Side-chain replacements in a minibinder against ribosomal protein bS6

The target is small ribosomal subunit protein bS6 from Ruminococcus.

Target sequence: MAKKQESYELMTVFSLKNGEEAVKELVEKFREKIASAATLDEVNEWGKRKLAYPINDEPDGYYTLYTFTSTPDVPAEVERVLNITDGVLRSLVTVK

Starting binder sequence: SMRREIKIKAFSLINAVKELAEEAKSMPEEKVRALVRLHVQDGYEIVLGLKRLLPPKLARSYMQNMEKAFKLLLKEVPESKELKEVIEFIKENQ

Structure prediction before any mutation:
């Protein structure tokens, strides 16, 4: 069965507890991970924003939106890695 | 932009509803009901915003995640007519 390509958005919110340089490393880590397995269309760093409610007593988070094209296994694997990576507060995959 | 802002609102609501579902057992009932009402009100507004501002497929993807989150909360507050109604509204607008 042929694998179906879809366009995805991955919204991430990174913790700022270890500073902006640590965040930039996380942004790059996931940019590279997506690019290695998918067509990476765009990385939009929306930056530091106040959260609607604090997460782990952190009032702010660093928002990044990745847009990429791949089979469904790619966003699943990226979410798996996000879930075990220190400094990731929240993430959500949506289909374009 | 308005498209960015509606995505953030939907994302934030999804997370807030999931958090309430996790924490409802340890909250006073009155506080849970107040938060349910607030999230349900936001849910109606966000669904309409998603439909106005985003391409249909992307809007449906957000609405599917909202539906899942509200269903998790409904498991914790099964008598809530408000949750049942917003879930049906979300389903009908996909």
């Amino acid at each position: 069965m042929a694998k179906k390509q879809e366009s995805y958005e991955l919204m991430t919110v990174f913790s700022l507890k270890n500073g902006e340089e640590a965040v930039k490393e996380l942004v790059e880590k996931f940019r590279e991970k997506i690019a290695s397995a998918a067509t990476l269309d765009e990385v939009n760093e929306w930056g530091k924003r106040k959260l609607a409610y604090p997460i782990n007593d952190e009032p702010d988070g660093y928002y990044t939106l990745y847009t990429f094209t791949s089979t469904p296994d790619v966003p699943a694997e990226v979410e798996r890695v996000l879930n075990i990576t220190d400094g990731v507060l929240r993430s959500l995959v949506t289909v374009k | 932009s308005m498209r960015r802002e509606i995505k953030i609102k939907a994302f934030s609501l999804i997370n807030a509803v999931k958090e309430l579902a996790e924490e409802a057992k340890s909250m006073p009932e009155e506080k849970v009901r107040a938060l349910v009402r607030l999230h349900v009100q936001d849910g109606y507004e966000i669904v309409l915003g998603l439909k106005r501002l985003l391409p249909p497929k992307l809007a449906r993807s957000y609405m599917q995640n909202m539906e899942k989150a509200f269903k998790l909360l409904l498991k914790e507050v099964p008598e809530s007519k408000e949750l049942k109604e917003v879930i049906e509204f979300i389903k009908e607008n996909q």

Every structure and binding outcome here comes from computation, not from experiment.

Mutant 1. The replacement is R to L at position 4, in binder helix 1, where the arginine rests against target W46. The prediction is essentially no change from the starting sequence, which remains the working design. Leucine also lies against W46, and binder I8 picks up target M11. The W46 contact apparently needs no positive charge.

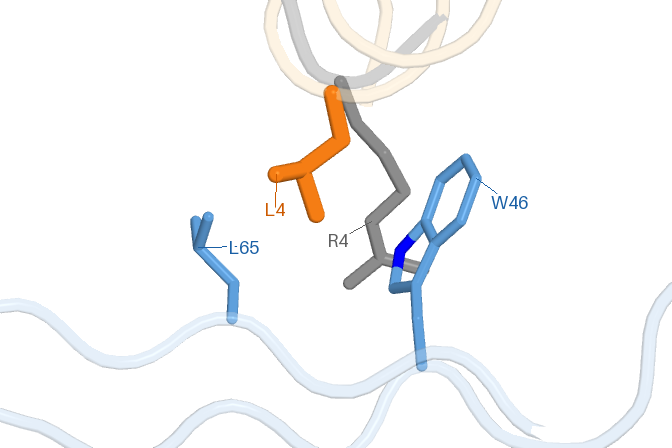
R to L at position 4, with the old side chain in gray, the new one in orange, and target W46 and L65 in blue. Here and below, any dashes link polar atoms that lie close in one sampled model; the text follows the consensus of the predictions, so the two can differ.

Mutant 2. Binder K7, in helix 1, forms a salt bridge with target E9. Assuming the binder acquires K to R at position 7, the complex is expected to be far less stable. No reliable bound arrangement emerges. Since the charge is preserved, the bulkier end of arginine may be the difficulty.

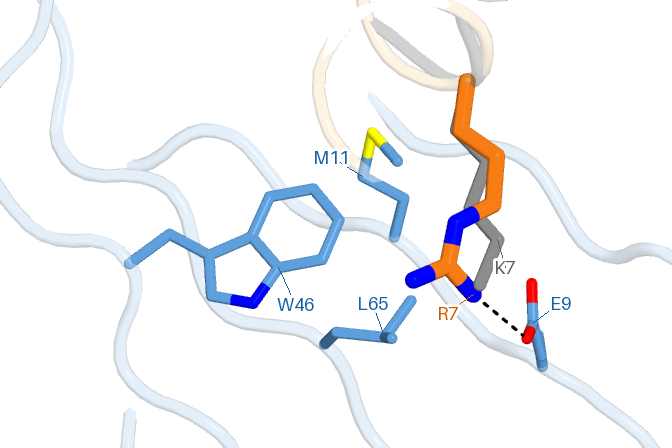
K to R at position 7, with target E9, M11, W46 and L65.

Mutant 3. I to V at position 8 trims a helix 1 side chain that sits against target W46 and R49. Taken alone, this mutant is predicted to bind far less tightly than the working design. Its placement on the target is uncertain, but the missing carbon plausibly helps fill the space beside those two residues.

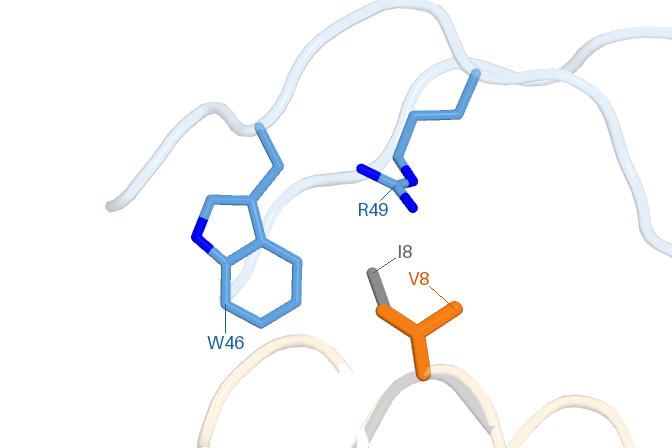
I to V at position 8, overlaid on the earlier design's pose, with target W46 and R49.

Mutant 4. R to A at position 4 removes most of the binder side chain that meets target W46. The computed binding is neither clearly stronger nor weaker, and R4 stays. Even alanine reaches W46, which suggests that the contact depends mainly on atoms near the backbone.

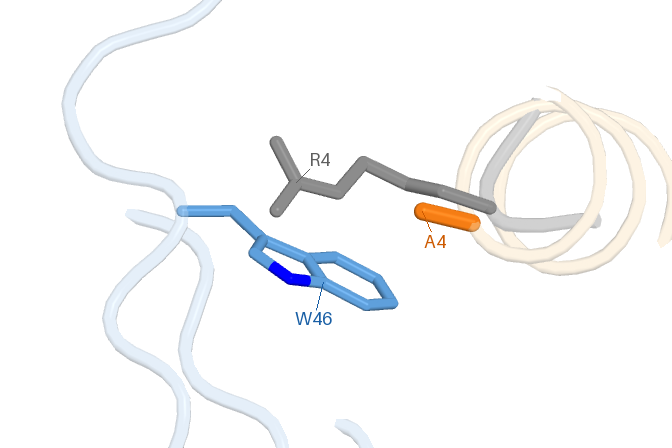
R to A at position 4, beside target W46.

Mutant 5. L to W at position 58 enlarges a helix 3 residue that touches target E9 and K96. Predicted recognition of the target is much poorer than in the working design. The mutant cannot be placed with confidence, perhaps because the indole ring is too large for this spot.

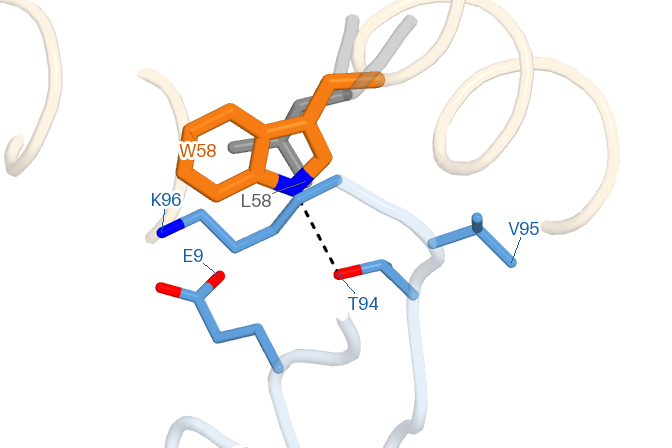
L to W at position 58, with target E9, T94, V95 and K96.

Mutant 6. K to L at position 7 puts a hydrocarbon side chain where the binder pairs with target E9. Scoring suggests poorer binding. There is no dependable structure to inspect, but leucine cannot form a salt bridge. Together with the arginine result, this hints that both the charge and the shape of lysine matter.

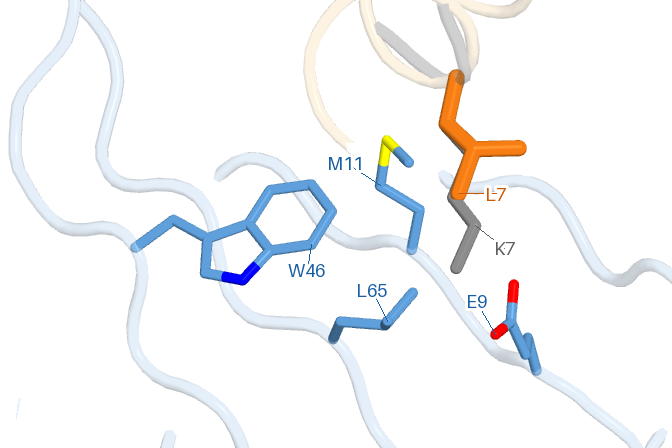
K to L at position 7, overlaid on the earlier design's pose, with target E9, M11, W46 and L65.

Mutant 7. The replacement is Y to W at position 62, where the helix 3 tyrosine lies against target L92 and T94. The prediction is a regression from the working design. The bound geometry is unresolved, though the wider ring may fit less well against this target strand.

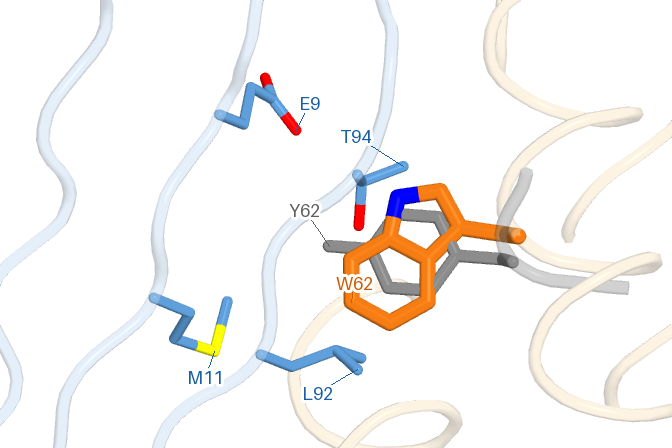
Y to W at position 62, with target E9, M11, L92 and T94.

Mutant 8. Binder E5, in helix 1, makes a salt bridge with target R49. With E to M at position 5, the modelled complex is far less stable. No convincing pose results, and a likely cause is that neutral methionine offers R49 no opposite charge.

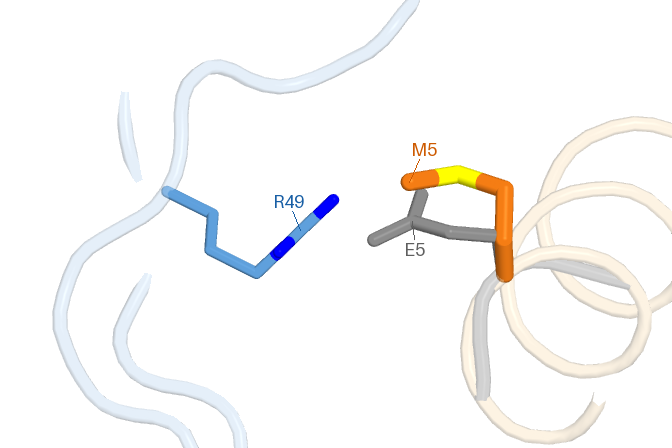
E to M at position 5, overlaid on the earlier design's pose, with target R49.

Mutant 9. E to D at position 5 shortens that same partner of target R49. This mutant is expected to bind about as tightly as the working design, which is still the starting sequence. Aspartate only grazes R49, and binder R4 now brings a like charge near it. Given the methionine result, a nearby negative charge may count for more than a fully formed salt bridge.

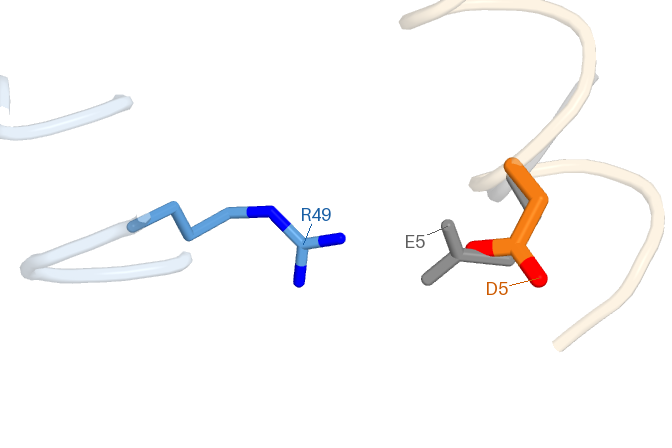
E to D at position 5, beside target R49.

Mutant 10. H to L at position 39 alters a helix 2 residue that has no consistent contact with the target. The mutant is the stronger predicted binder and becomes the working design. L39 settles against Y53 in a target loop, as do binder S12 and L13. Binder I14 also gains target L92, while binder L58 loses target E9. Leucine probably helps build a nonpolar pocket around the tyrosine ring.

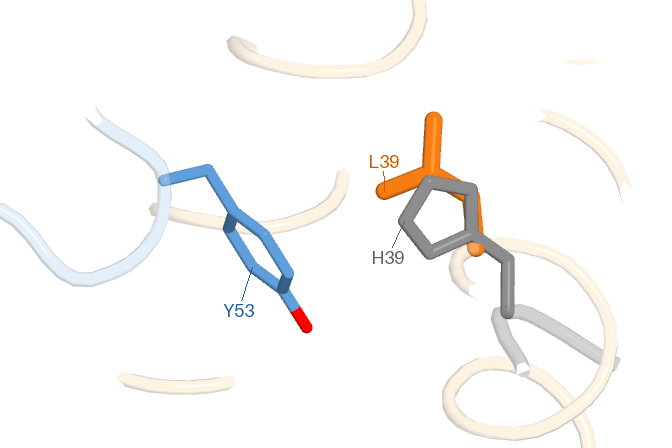
H to L at position 39, beside target Y53.

Mutant 11. L to F at position 58 introduces a ring where the binder's leucine now touches only target K96. Modelled recognition is far poorer than in the working design. As with tryptophan, no trustworthy pose is found, suggesting that this position has little tolerance for bulky aromatics.

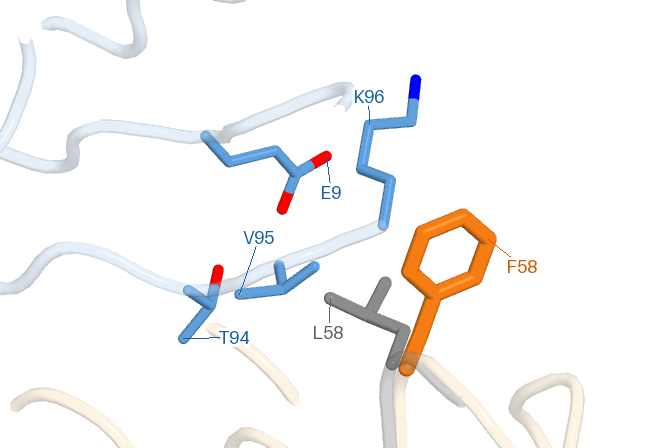
L to F at position 58, overlaid on the earlier design's pose, with target E9, T94, V95 and K96.

Mutant 12. N to H at position 15 changes a helix 1 residue that leans on target R90. Scoring suggests far better binding, and the replacement is carried forward. Histidine keeps the R90 contact and adds a hydrogen bond to the backbone of target S91, although binder I14 loses target L92. The new bond may anchor the helix to the strand.

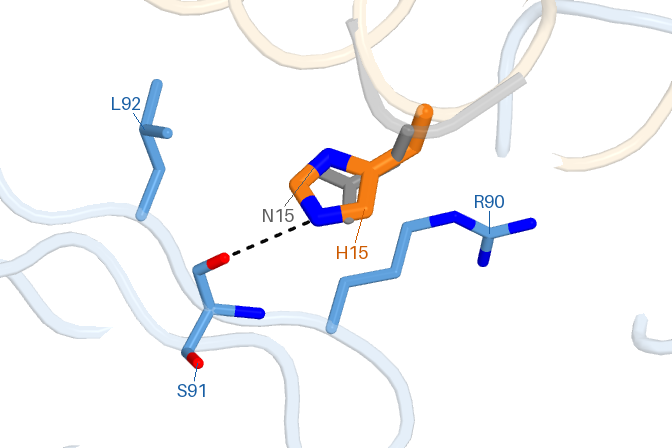
N to H at position 15, with target R90, S91 and L92.

Mutant 13. L to H at position 39 puts the original residue back where leucine meets target Y53. The prediction is a large regression, so L39 stays. Histidine again makes no lasting contact, and Y53 also loses its packing with binder S12 and L13 and a hydrogen bond with binder D42. This supports the idea that leucine organizes the whole pocket.

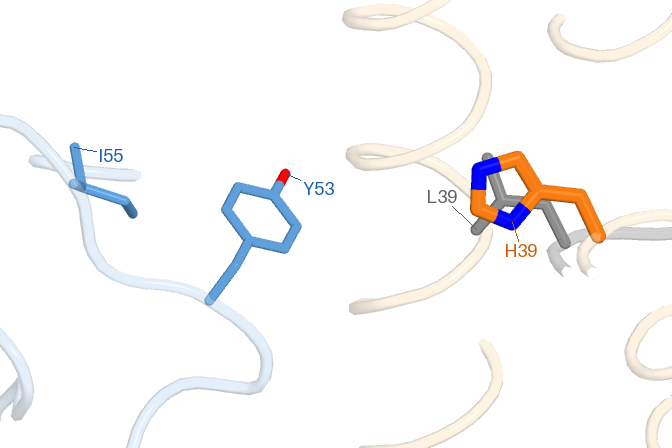
L to H at position 39, with target Y53 and I55.

Mutant 14. Binder S12, in helix 1, touches target Y53. Assuming S to N at position 12, the complex is predicted to be more stable, and this becomes the working design. Asparagine contacts target A52 and hydrogen-bonds to target Y63. Its longer amide side chain seems to reach a partner that serine cannot.

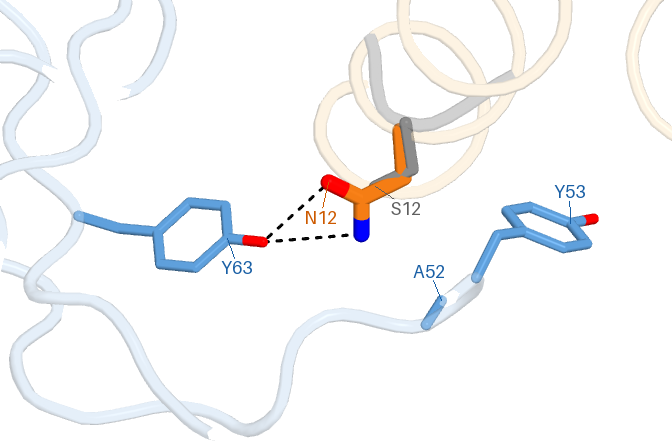
S to N at position 12, with target A52, Y53 and Y63.

Mutant 15. Four helix 1 replacements come together: R to K at position 3, H to N at position 15, A to G at position 16, and V to T at position 17. Beforehand, binder H15 engages target R90 and the S91 backbone, binder A16 touches target Y53, and the other two make no regular contact. Predicted recognition improves, and all four enter the working design. N15 keeps R90 but lacks the backbone bond, G16 only brushes Y53 and R90, and K3 and T17 remain unengaged. Binder I8, I14 and E23 gain target M11, L92 and I55 respectively, while a contact between binder L58 and target E9, which comes and goes between models, drops out. The helix may sit a little differently, offsetting the lost bond, but no single replacement can take the credit.

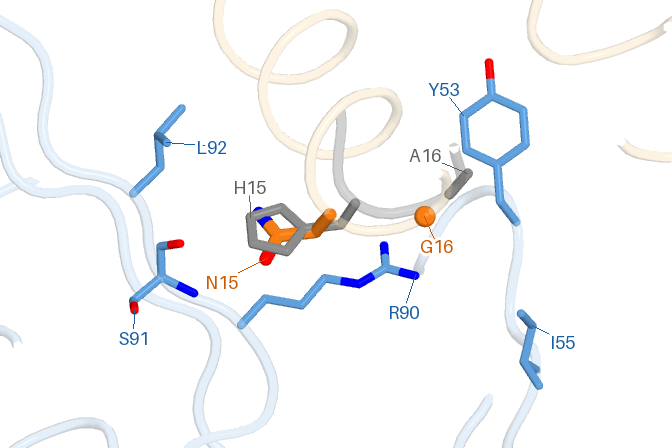
H to N at position 15 and A to G at position 16, with target Y53, I55, R90, S91 and L92.

Mutant 16. E to D at position 19 shortens the helix 1 acid that forms a salt bridge with target R90. The mutant is computed to bind far less tightly than the working design. Aspartate keeps the bridge and adds a hydrogen bond to target Y53, and binder L58 regains target E9. However, binder N12 loses its Y53 contact and its hydrogen bond to R90, and binder I8 loses target M11. Holding the bridge with a shorter side chain may pull its neighbours out of position.

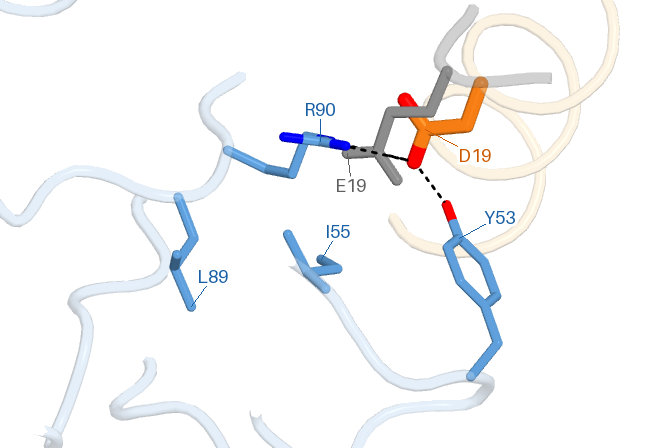
E to D at position 19, with target Y53, I55, L89 and R90.

Mutant 17. L to M at position 20 changes a helix 1 residue that only skims target I55. The mutant is predicted to be about as strong a binder as the working design, which keeps L20. Methionine makes equally little contact, and binder D42 stops packing against target Y53. The position is probably too peripheral for this swap to matter.

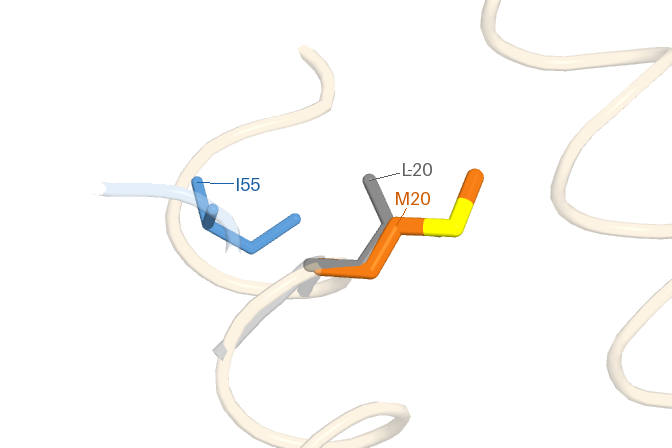
L to M at position 20, beside target I55.

Mutant 18. This combines K to Q at position 7 and L to R at position 13, in helix 1, with L to I at position 39 and D to T at position 42, in helix 2. Binder K7 pairs with target E9, while the other three touch target Y53, D42 with a hydrogen bond as well. Scoring suggests much poorer binding. Q7 hydrogen-bonds to E9 and meets target W46, but R13, I39 and T42 hold no stable contact. Binder N12 loses target A52 and Y53, and binder I8 loses target M11, though binder K57 and L58 gain target V95 and E9 respectively. Dismantling the Y53 pocket is a plausible cause, but its effect cannot be separated from that of the lost salt bridge.

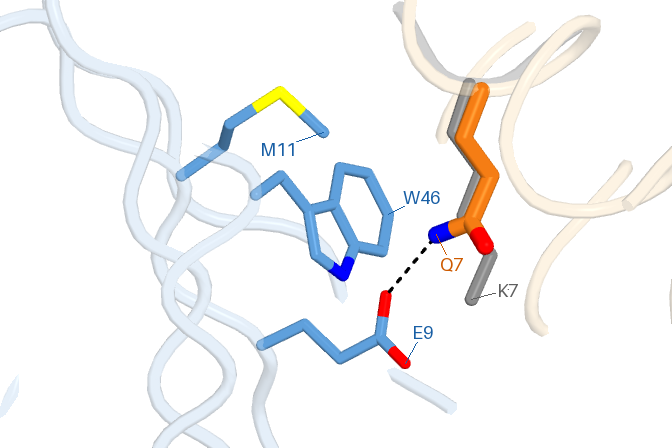
K to Q at position 7, with target E9, M11 and W46.

The best design overall is mutant 15, with a confidently modelled interface and far better predicted binding than the start. It carries R to K at position 3, S to N at position 12, A to G at position 16, V to T at position 17, and H to L at position 39. Position 15 is back to its original asparagine.

Final binder sequence: SMKREIKIKAFNLINGTKELAEEAKSMPEEKVRALVRLLVQDGYEIVLGLKRLLPPKLARSYMQNMEKAFKLLLKEVPESKELKEVIEFIKENQ

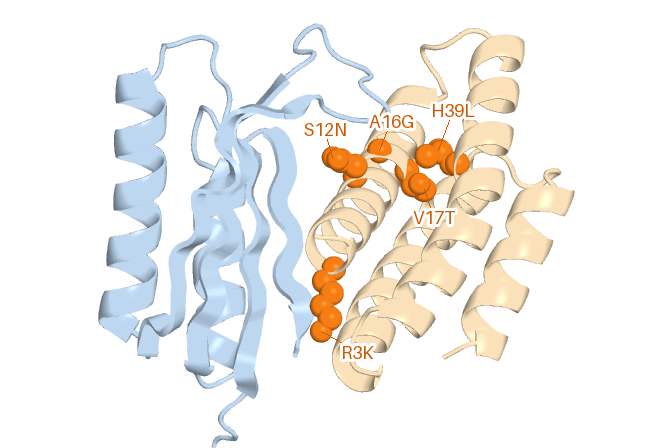
The whole final complex, with the target in pale blue, the binder in pale orange, and side chains that differ from the start as orange spheres.

The predictions favor a binder that surrounds target Y53 while covering the neighbouring strands. At the loop, that means leucine at binder position 39, accompanied by L13, L38 and the hydrogen-bonding D42, plus an asparagine at position 12 that reaches target Y63 and R90. On the strands, binder F11, never varied here, lies across target M11, V13, Y63 and R90 to L92, while binder Y62 covers target L92 and T94. Histidine at position 15 is favored as a single replacement, although the best design does without it.

Around this core, the predictions favor complementary charges: lysine at position 7 for target E9, either acid at position 5 for target R49, and full-length glutamate at position 19 for target R90. Positions 4 and 20 tolerate the replacements tried. The models argue against aromatics at 58, tryptophan at 62, valine at 8, arginine or leucine at 7, methionine at 5, aspartate at 19 and histidine at 39. Several of these look conservative, so side-chain length and shape appear to matter here alongside chemical class.